# Substitutions in a nanobody against a regulatory protein from Eubacteriales

Target sequence: MSNNANMISIGFDNYVNFDRVIAVLAAGDPQAKKHYAAAKEERKLLDVSTGRKVRTVIILDNGFVFLSALTPETITDRAKGKEENE

Starting nanobody, with residues numbered sequentially: QVQLQESGGGLVQAGGSLRLSCAASGRIDDDYAMGWFRQAPGKEREFVAAISLLTDNTKYVDSVKGRFTISRDNSKNTVYLEMNSLKPEDTAVYYCGAKNMFLGDADDPDDYAYWGQGTQVTVSS

In silico complex, binder last:
Amino acid sequence: MSNNANMISIGFDNYVNFDRVIAVLAAGDPQAKKHYAAAKEERKLLDVSTGRKVRTVIILDNGFVFLSALTPETITDRAKGKEENE
Amino acid sequence: QVQLQESGGGLVQAGGSLRLSCAASGRIDDDYAMGWFRQAPGKEREFVAAISLLTDNTKYVDSVKGRFTISRDNSKNTVYLEMNSLKPEDTAVYYCGAKNMFLGDADDPDDYAYWGQGTQVTVSS
Repeated sequence: MSNNANMISIGFDNYVNFDRVIAVLAAGDPQAKKHYAAAKEERKLLDVSTGRKVRTVIILDNGFVFLSALTPETITDRAKGKEENE
Repeated sequence: QVQLQESGGGLVQAGGSLRLSCAASGRIDDDYAMGWFRQAPGKEREFVAAISLLTDNTKYVDSVKGRFTISRDNSKNTVYLEMNSLKPEDTAVYYCGAKNMFLGDADDPDDYAYWGQGTQVTVSS
């Protein structure tokens, strides 16, 4: 596929365009709550944890926020590994 | 400090329907999921369904998919379990619980901060 979007898995079947990601926060981070609360109010909050423990809050430059069951380390490692394979 | 109260249990014939309710006496933060579990005599407490108070995402155990629906009232503090096509195997005490989504999986009864007293559902053939 020649689509150049940097799509990184944030759960087995869910992907986010990492070119739009500005922060990957641990779910317990106090700043994370402000971001996902604001995103919920704007209908920009997406939970892809599928009922698993939420570990990571992913903030995009357009105000969308994703909740993921993957650790921040796993997500950032996937993003790094994709850059190395390009 | 939150207290949960289940209601709507009872005796019903196989193929019938029941609607369970779980009312909370206090405010539960949006960071919580609410879940239904059930326990038959001699068995461990089994996950049935859960709903996120933050996103309304739902999860079900496979044996109830297509038959049970979890929902909530946005004016709230109430979660419902609509049970259709009931089978004798659904006979159990049904418990409502609430867990912070950041503490563990919704289908794992560990770390649920609040539990109700349970309501009996009996499905006769």

All structures and binding effects described here came from computation rather than experiment.

## A33→S and D110→A

The first variant introduced A33→S in the binder's CDR1 and D110→A in its CDR3, and predicted affinity increased. Neither position held a lasting contact with the target, before or after. Elsewhere, binder T55 gained a hydrogen bond to target D47, while binder K76 moved near the like-charged target K40. The benefit may have been indirect, through loop shape or overall charge. Both substitutions were carried forward.

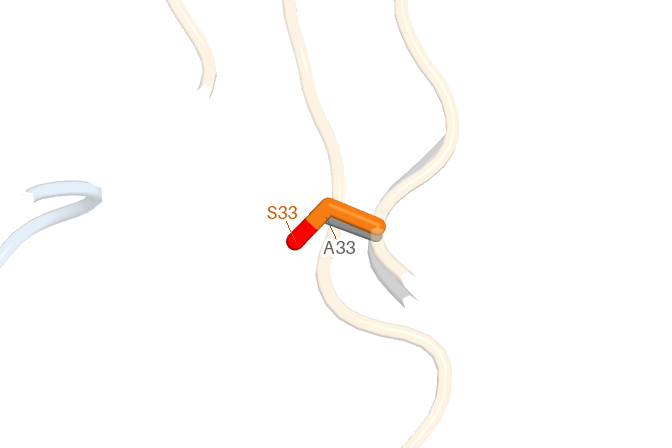
A33→S, with the old side chain gray and the new one orange; target residues, blue in these close-ups, are too distant to appear. Only one of the repeated predictions is pictured each time, with dashes for its possible hydrogen bonds; the text goes by what most predictions agree on, which may be fewer bonds.

## D31→A and F102→W

With D31→A in CDR1 and F102→W in CDR3, the variant scored far below the best design so far. Binder D31 had formed a salt bridge with target K33 and a hydrogen bond to target Y36, while binder F102 had rested against target A27, Y36 and V54. Alanine cannot make those polar bonds, and tryptophan needs more room than phenylalanine. The variant could not be placed reliably on the target, and either change might have been responsible.

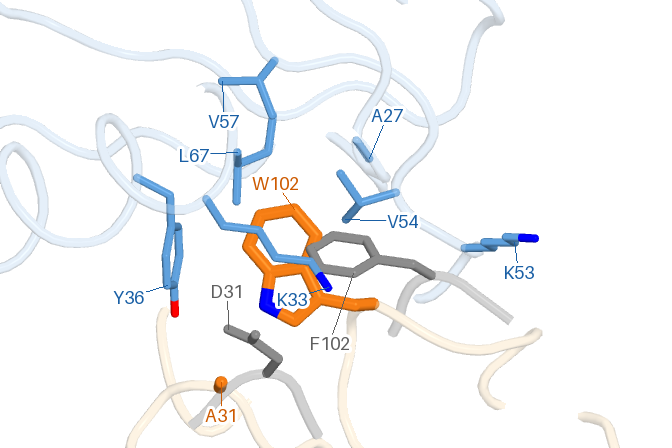
F102→W and D31→A, with target residues including A27, K33, Y36 and V54.

## L53→Y and D105→T

Pairing L53→Y in CDR2 with D105→T in CDR3 was predicted to be strongly deleterious. Binder L53 had only grazed target K40. Binder D105 had done much more, lying against target R52, forming a salt bridge with it and hydrogen bonding to the backbone of target K53. Threonine lacks the charge that complements arginine, which offers a plausible explanation, although the bulky tyrosine may have contributed. No dependable complex emerged.

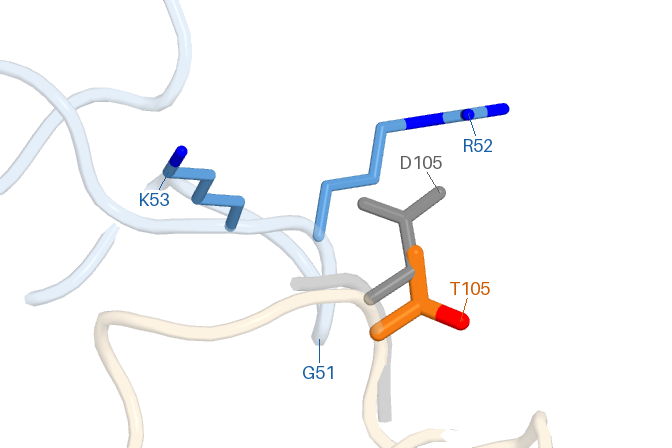
D105→T beside target G51, R52 and K53.

## L54→P and T55→N

The adjacent CDR2 substitutions L54→P and T55→N caused a large decrease in predicted affinity. Binder L54 had nestled against target Y36 and L45, and binder T55 had touched target L45 and D47, hydrogen bonding to the latter. Proline restricts the backbone and shortens the side chain's reach, while asparagine is a poor partner for leucine. The pair may have spoiled this largely hydrophobic patch, but the binding mode was too uncertain to show how.

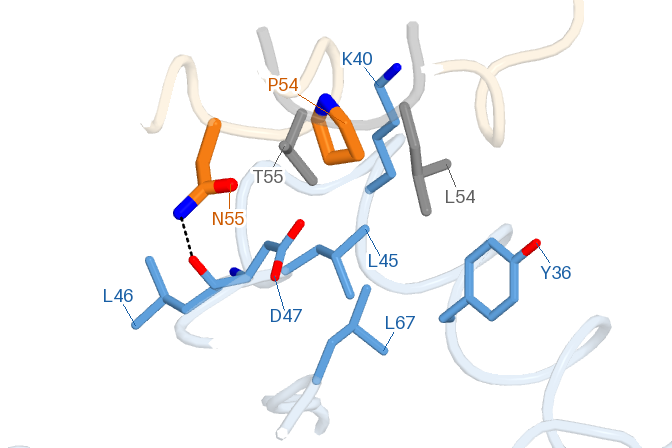
L54→P and T55→N, with target residues including Y36, K40, L45 and D47.

## L103→F and D105→L

For L103→F together with D105→L, both in CDR3, the predicted effect was strongly negative. Binder L103 had made only glancing contact with target K53. Leucine at binder position 105 is close to aspartate in shape, but can provide neither the salt bridge to target R52 nor a side-chain hydrogen bond. With no trustworthy model of the complex, the cost of that loss could not be separated from that of the added ring.

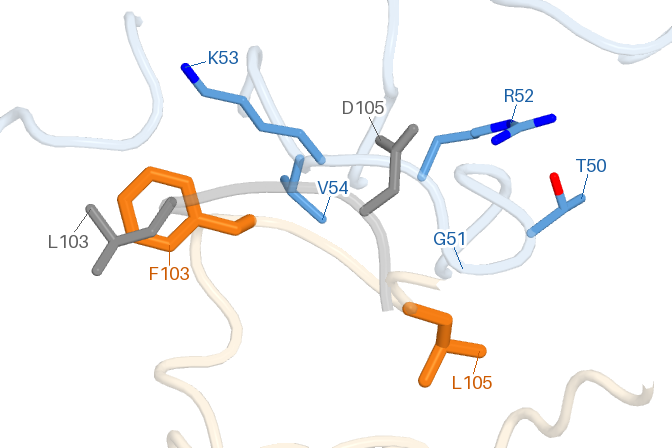
D105→L and L103→F, laid onto the earlier design's pose near target G51, R52, K53 and V54.

## L54→I and D105→Y

A variant carrying L54→I and D105→Y scored far below the best design so far. Isoleucine keeps binder position 54 hydrophobic, but branches nearer the backbone and might fit differently against target Y36 and L45. Tyrosine can stack against arginine, yet offers target R52 no opposite charge. The binding mode was again unresolved. Every replacement of binder D105 had now accompanied a large loss, suggesting that its carboxylate mattered, though it was never changed alone.

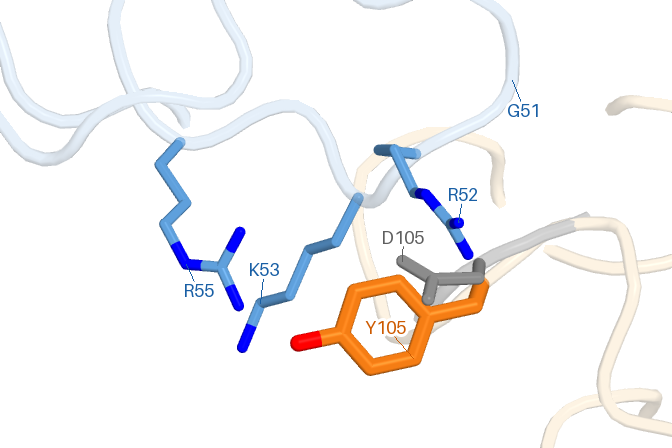
D105→Y, laid onto the earlier design's pose near target G51, R52, K53 and R55.

## D56→G and K99→V

Combining D56→G in CDR2 with K99→V in CDR3 was predicted to be beneficial. Neither the old nor the new residues touched the target consistently, but the interface shifted. Binder D29 gained a salt bridge with target K33, and binder K59 gained a hydrogen bond to the backbone of target T50. Meanwhile, binder D31 and M101 lost their packing against target Y36 and V54, respectively.

Glycine permits backbone angles that other residues resist, and valine favors extended strands, so either might have helped position a loop. Both were kept, and this variant became the best design so far.

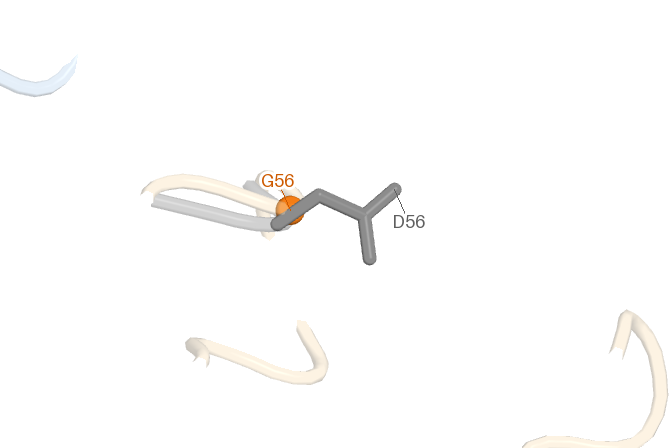
D56→G, with no target residue near enough to be drawn.

## D30→N and M101→R

Predicted affinity after D30→N in CDR1 and M101→R in CDR3 fell steeply. Binder D30 had formed a salt bridge with target K40, which the uncharged asparagine merely brushed. Binder R101 kept methionine's backbone hydrogen bond with target V54 and added hydrogen bonds to target S49 and the backbone of target R52.

The extra bonds did not make a better design. The lost salt bridge may have outweighed them, or arginine may have been unwelcome near a target loop already bearing R52 and K53.

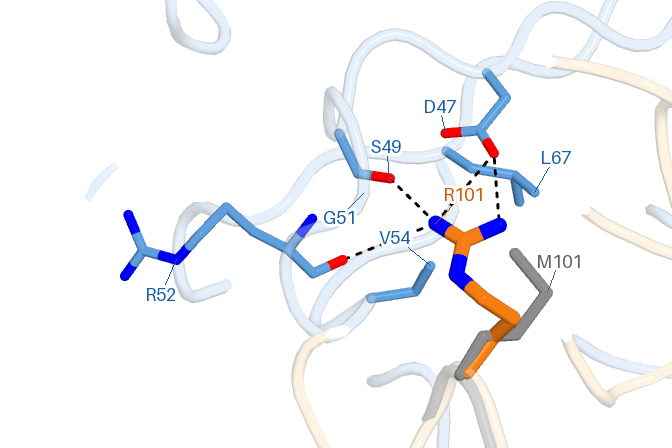
M101→R among target residues including S49, G51, R52 and V54.

## T55→V and D107→N

T55→V in CDR2 and D107→N in CDR3 were together predicted to be neutral. Valine resembles threonine in shape and preserved the binder's contacts with target L45 and D47. The hydroxyl therefore seemed dispensable, consistent with the earlier hydrogen bond to D47 having already disappeared from the best design so far. Binder position 107 went from no regular contact to a faint one with target G51. Neither substitution was retained.

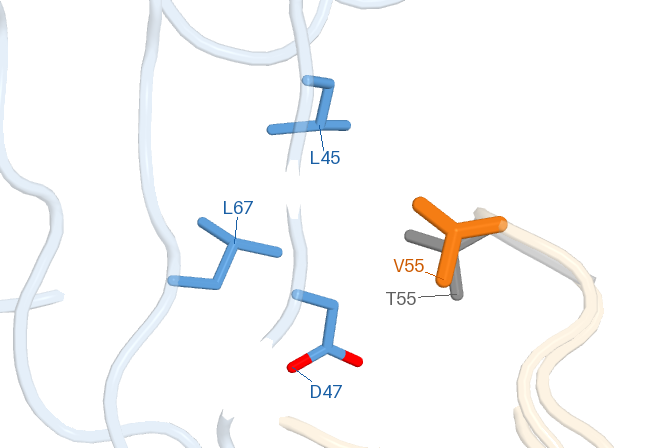
T55→V beside target L45, D47 and L67.

## F102→V and L103→N

The CDR3 substitutions F102→V and L103→N left predicted affinity essentially unchanged. Of target A27, Y36 and V54, which the binder's phenylalanine had reached, valine reached only A27. Binder N103 skimmed target K53 as leucine had.

Other contacts may have compensated: binder D31 and M101 settled against target Y36, and binder L54 against target K40. Binder N57 lost its hydrogen bond to the backbone of target D47, and binder K76 moved away from target K40. The aromatic ring was apparently not essential in this combination, but the variant was not adopted.

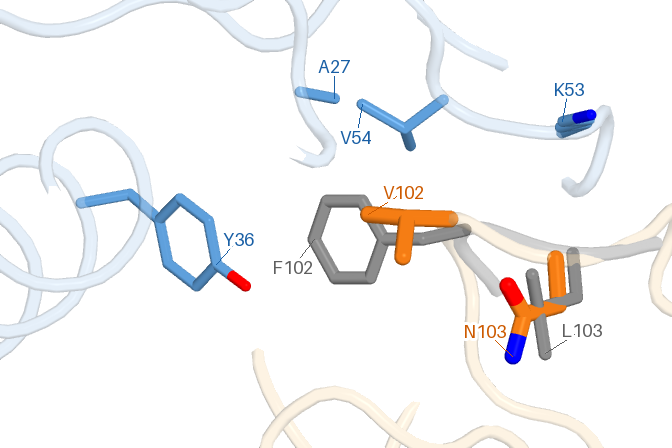
F102→V and L103→N near target A27, Y36, K53 and V54.

## D30→N and F102→H

When D30→N was paired with F102→H, the predicted effect was large and negative. Asparagine again removed the binder's charge opposite target K40, while histidine put a more polar ring into the mostly nonpolar site formed by target A27, Y36 and V54. No reliable binding arrangement was found. Both variants containing D30→N had fared badly, which pointed to the salt bridge without clearing histidine.

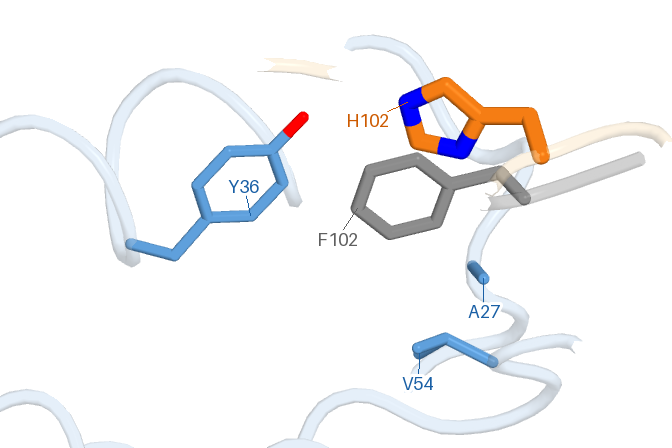
F102→H, laid onto the earlier design's pose beside target A27, Y36 and V54.

## L53→I and G104→S

With L53→I in CDR2 and G104→S in CDR3, predicted affinity decreased. Binder position 53 remained in marginal contact with target K40. Binder G104 had lightly touched target R52 and K53, whereas serine touched only K53. Binder K59 lost its hydrogen bond to the backbone of target T50, though binder L54 gained contact with target K40 and binder K76 withdrew from that lysine. These small shifts did not clearly explain the result; the loop may have needed glycine's flexibility.

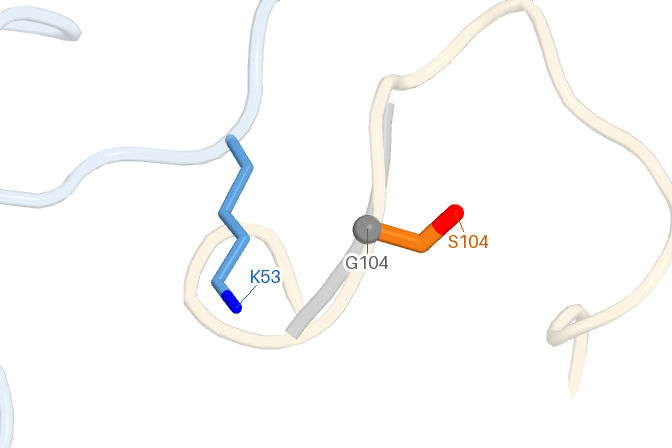
G104→S next to target K53.

## T55→I and L103→A

The variant with T55→I and L103→A scored about level with the best design so far. The binder's isoleucine kept the contacts with target L45 and D47 and extended to L46, while binder D31 regained packing against target Y36. Alanine at binder position 103 still grazed target K53, suggesting that leucine's bulk contributed little. The broader contact brought no net predicted gain, and the pair was set aside.

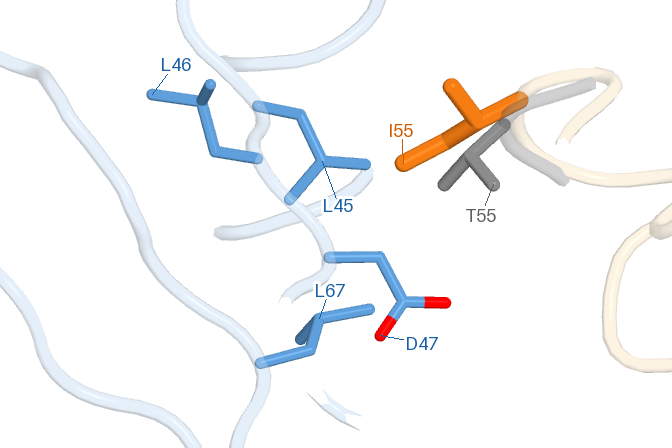
T55→I against target L45, L46, D47 and L67.

## D30→Y and D31→P

Introducing D30→Y and D31→P into CDR1 was predicted to be deleterious. Binder Y30 exchanged the salt bridge for packing against target Y36, K40 and L67. Binder P31 lost aspartate's bonds to target K33 and Y36 and made no lasting contact of its own.

The disturbance spread. Binder D29 lost its salt bridge with target K33, and binder L54 lost its contact with target Y36 and its backbone hydrogen bond to target K40. New packing by L54 against K40, and by binder M101 against target G51 and R52, apparently did not make up the difference.

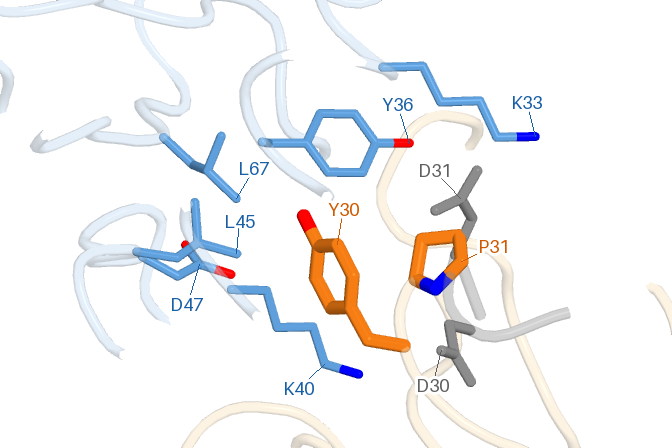
D30→Y and D31→P, with target residues including K33, Y36, K40 and L67.

## F102→M and L103→F

F102→M with L103→F lowered predicted affinity sharply. Methionine offered target A27, Y36 and V54 a flexible chain in place of a ring, while the binder's new phenylalanine added bulk near target K53. The complex could not be modelled with confidence. Since valine had been tolerated at position 102, losing the ring alone seemed an incomplete explanation. L103→F had appeared in another large loss and was a plausible, unproven cause.

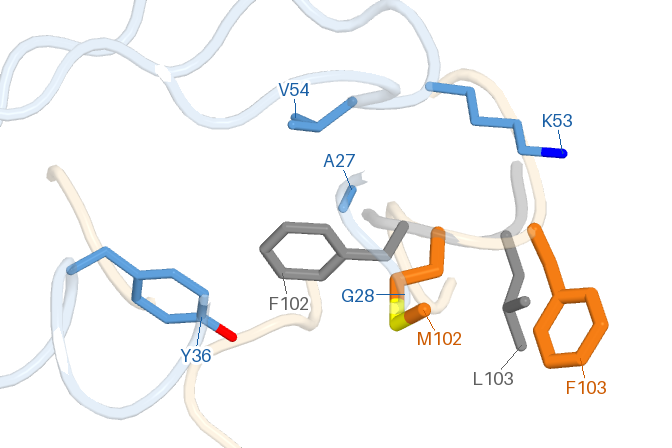
F102→M and L103→F, laid onto the earlier design's pose near target A27, Y36, K53 and V54.

## D31→Y and D107→W

The predicted effect of D31→Y and D107→W was neutral. Binder Y31 traded the bonds to target K33 and Y36 for packing against target Y36 and K40. Binder W107 reached target R52, where aspartate had made no regular contact.

As in the D30→Y and D31→P variant, binder D29 lost its salt bridge, and binder L54 lost its contact with target Y36 and its backbone hydrogen bond. L54 instead leaned on target K40 and D47, and binder D30 also packed against K40. Aromatic contacts may have offset the lost bonds, but the variant was not kept.

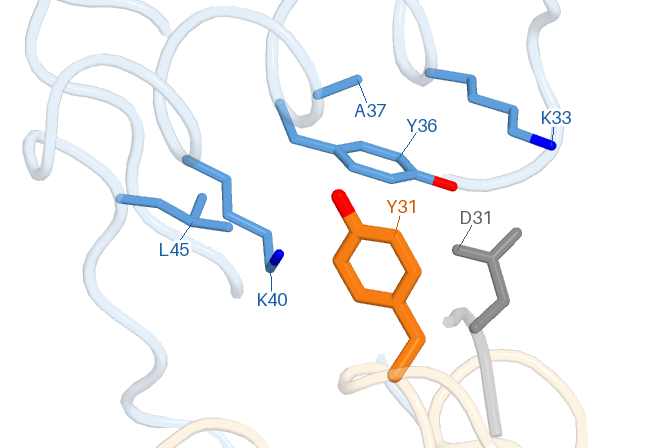
D31→Y among target K33, Y36, A37, K40 and L45.

## The best design and what the target favors

The best design overall carried A33→S, D56→G, K99→V and D110→A, and its predicted affinity was far above that of the starting nanobody. Its interface was modelled with confidence, and none of the substituted residues consistently touched the target.

Final sequence: QVQLQESGGGLVQAGGSLRLSCAASGRIDDDYSMGWFRQAPGKEREFVAAISLLTGNTKYVDSVKGRFTISRDNSKNTVYLEMNSLKPEDTAVYYCGAVNMFLGDADDPADYAYWGQGTQVTVSS

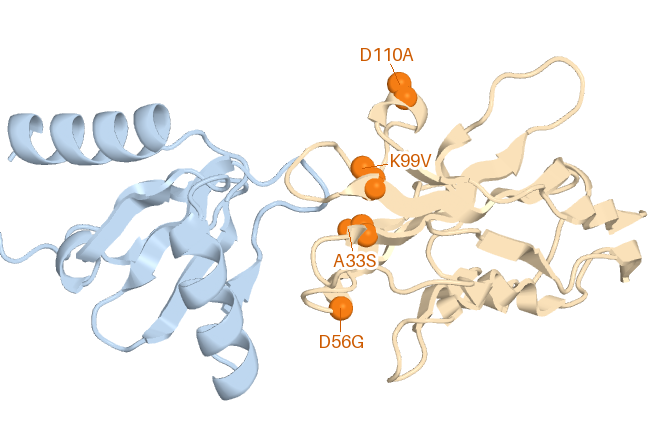
The final complex, with the target pale blue, the binder pale orange and the side chains that differ from the start as orange spheres.

The predictions favored acidic binder residues opposite the target's positive charges: D29 and D31 facing K33, D30 facing K40, and D105 facing R52. The case was strongest for D30 and D105, since every variant replacing either scored lower. D31 could give way to tyrosine, at least alongside W107.

Nonpolar contacts were favored around target Y36. Leucine suited binder position 54, against target Y36 and L45, and position 55 accepted threonine, valine or isoleucine. Phenylalanine suited position 102, against target A27, Y36 and V54, with valine tolerated alongside N103. Hydrogen bonds to the target's backbone completed the interface, from binder N57 to D47, K59 to T50, M101 to V54, D105 to K53 and A106 to G51.

The predictions argued against removing the charge at binder positions 30 or 105, replacing L53, L54 or G104, and introducing P31, N55, R101, F103, or tryptophan, histidine or methionine at 102. These cautions remain tentative because substitutions always came in pairs. Overall, the predictions favored preserving the existing contacts and adjusting the residues around them.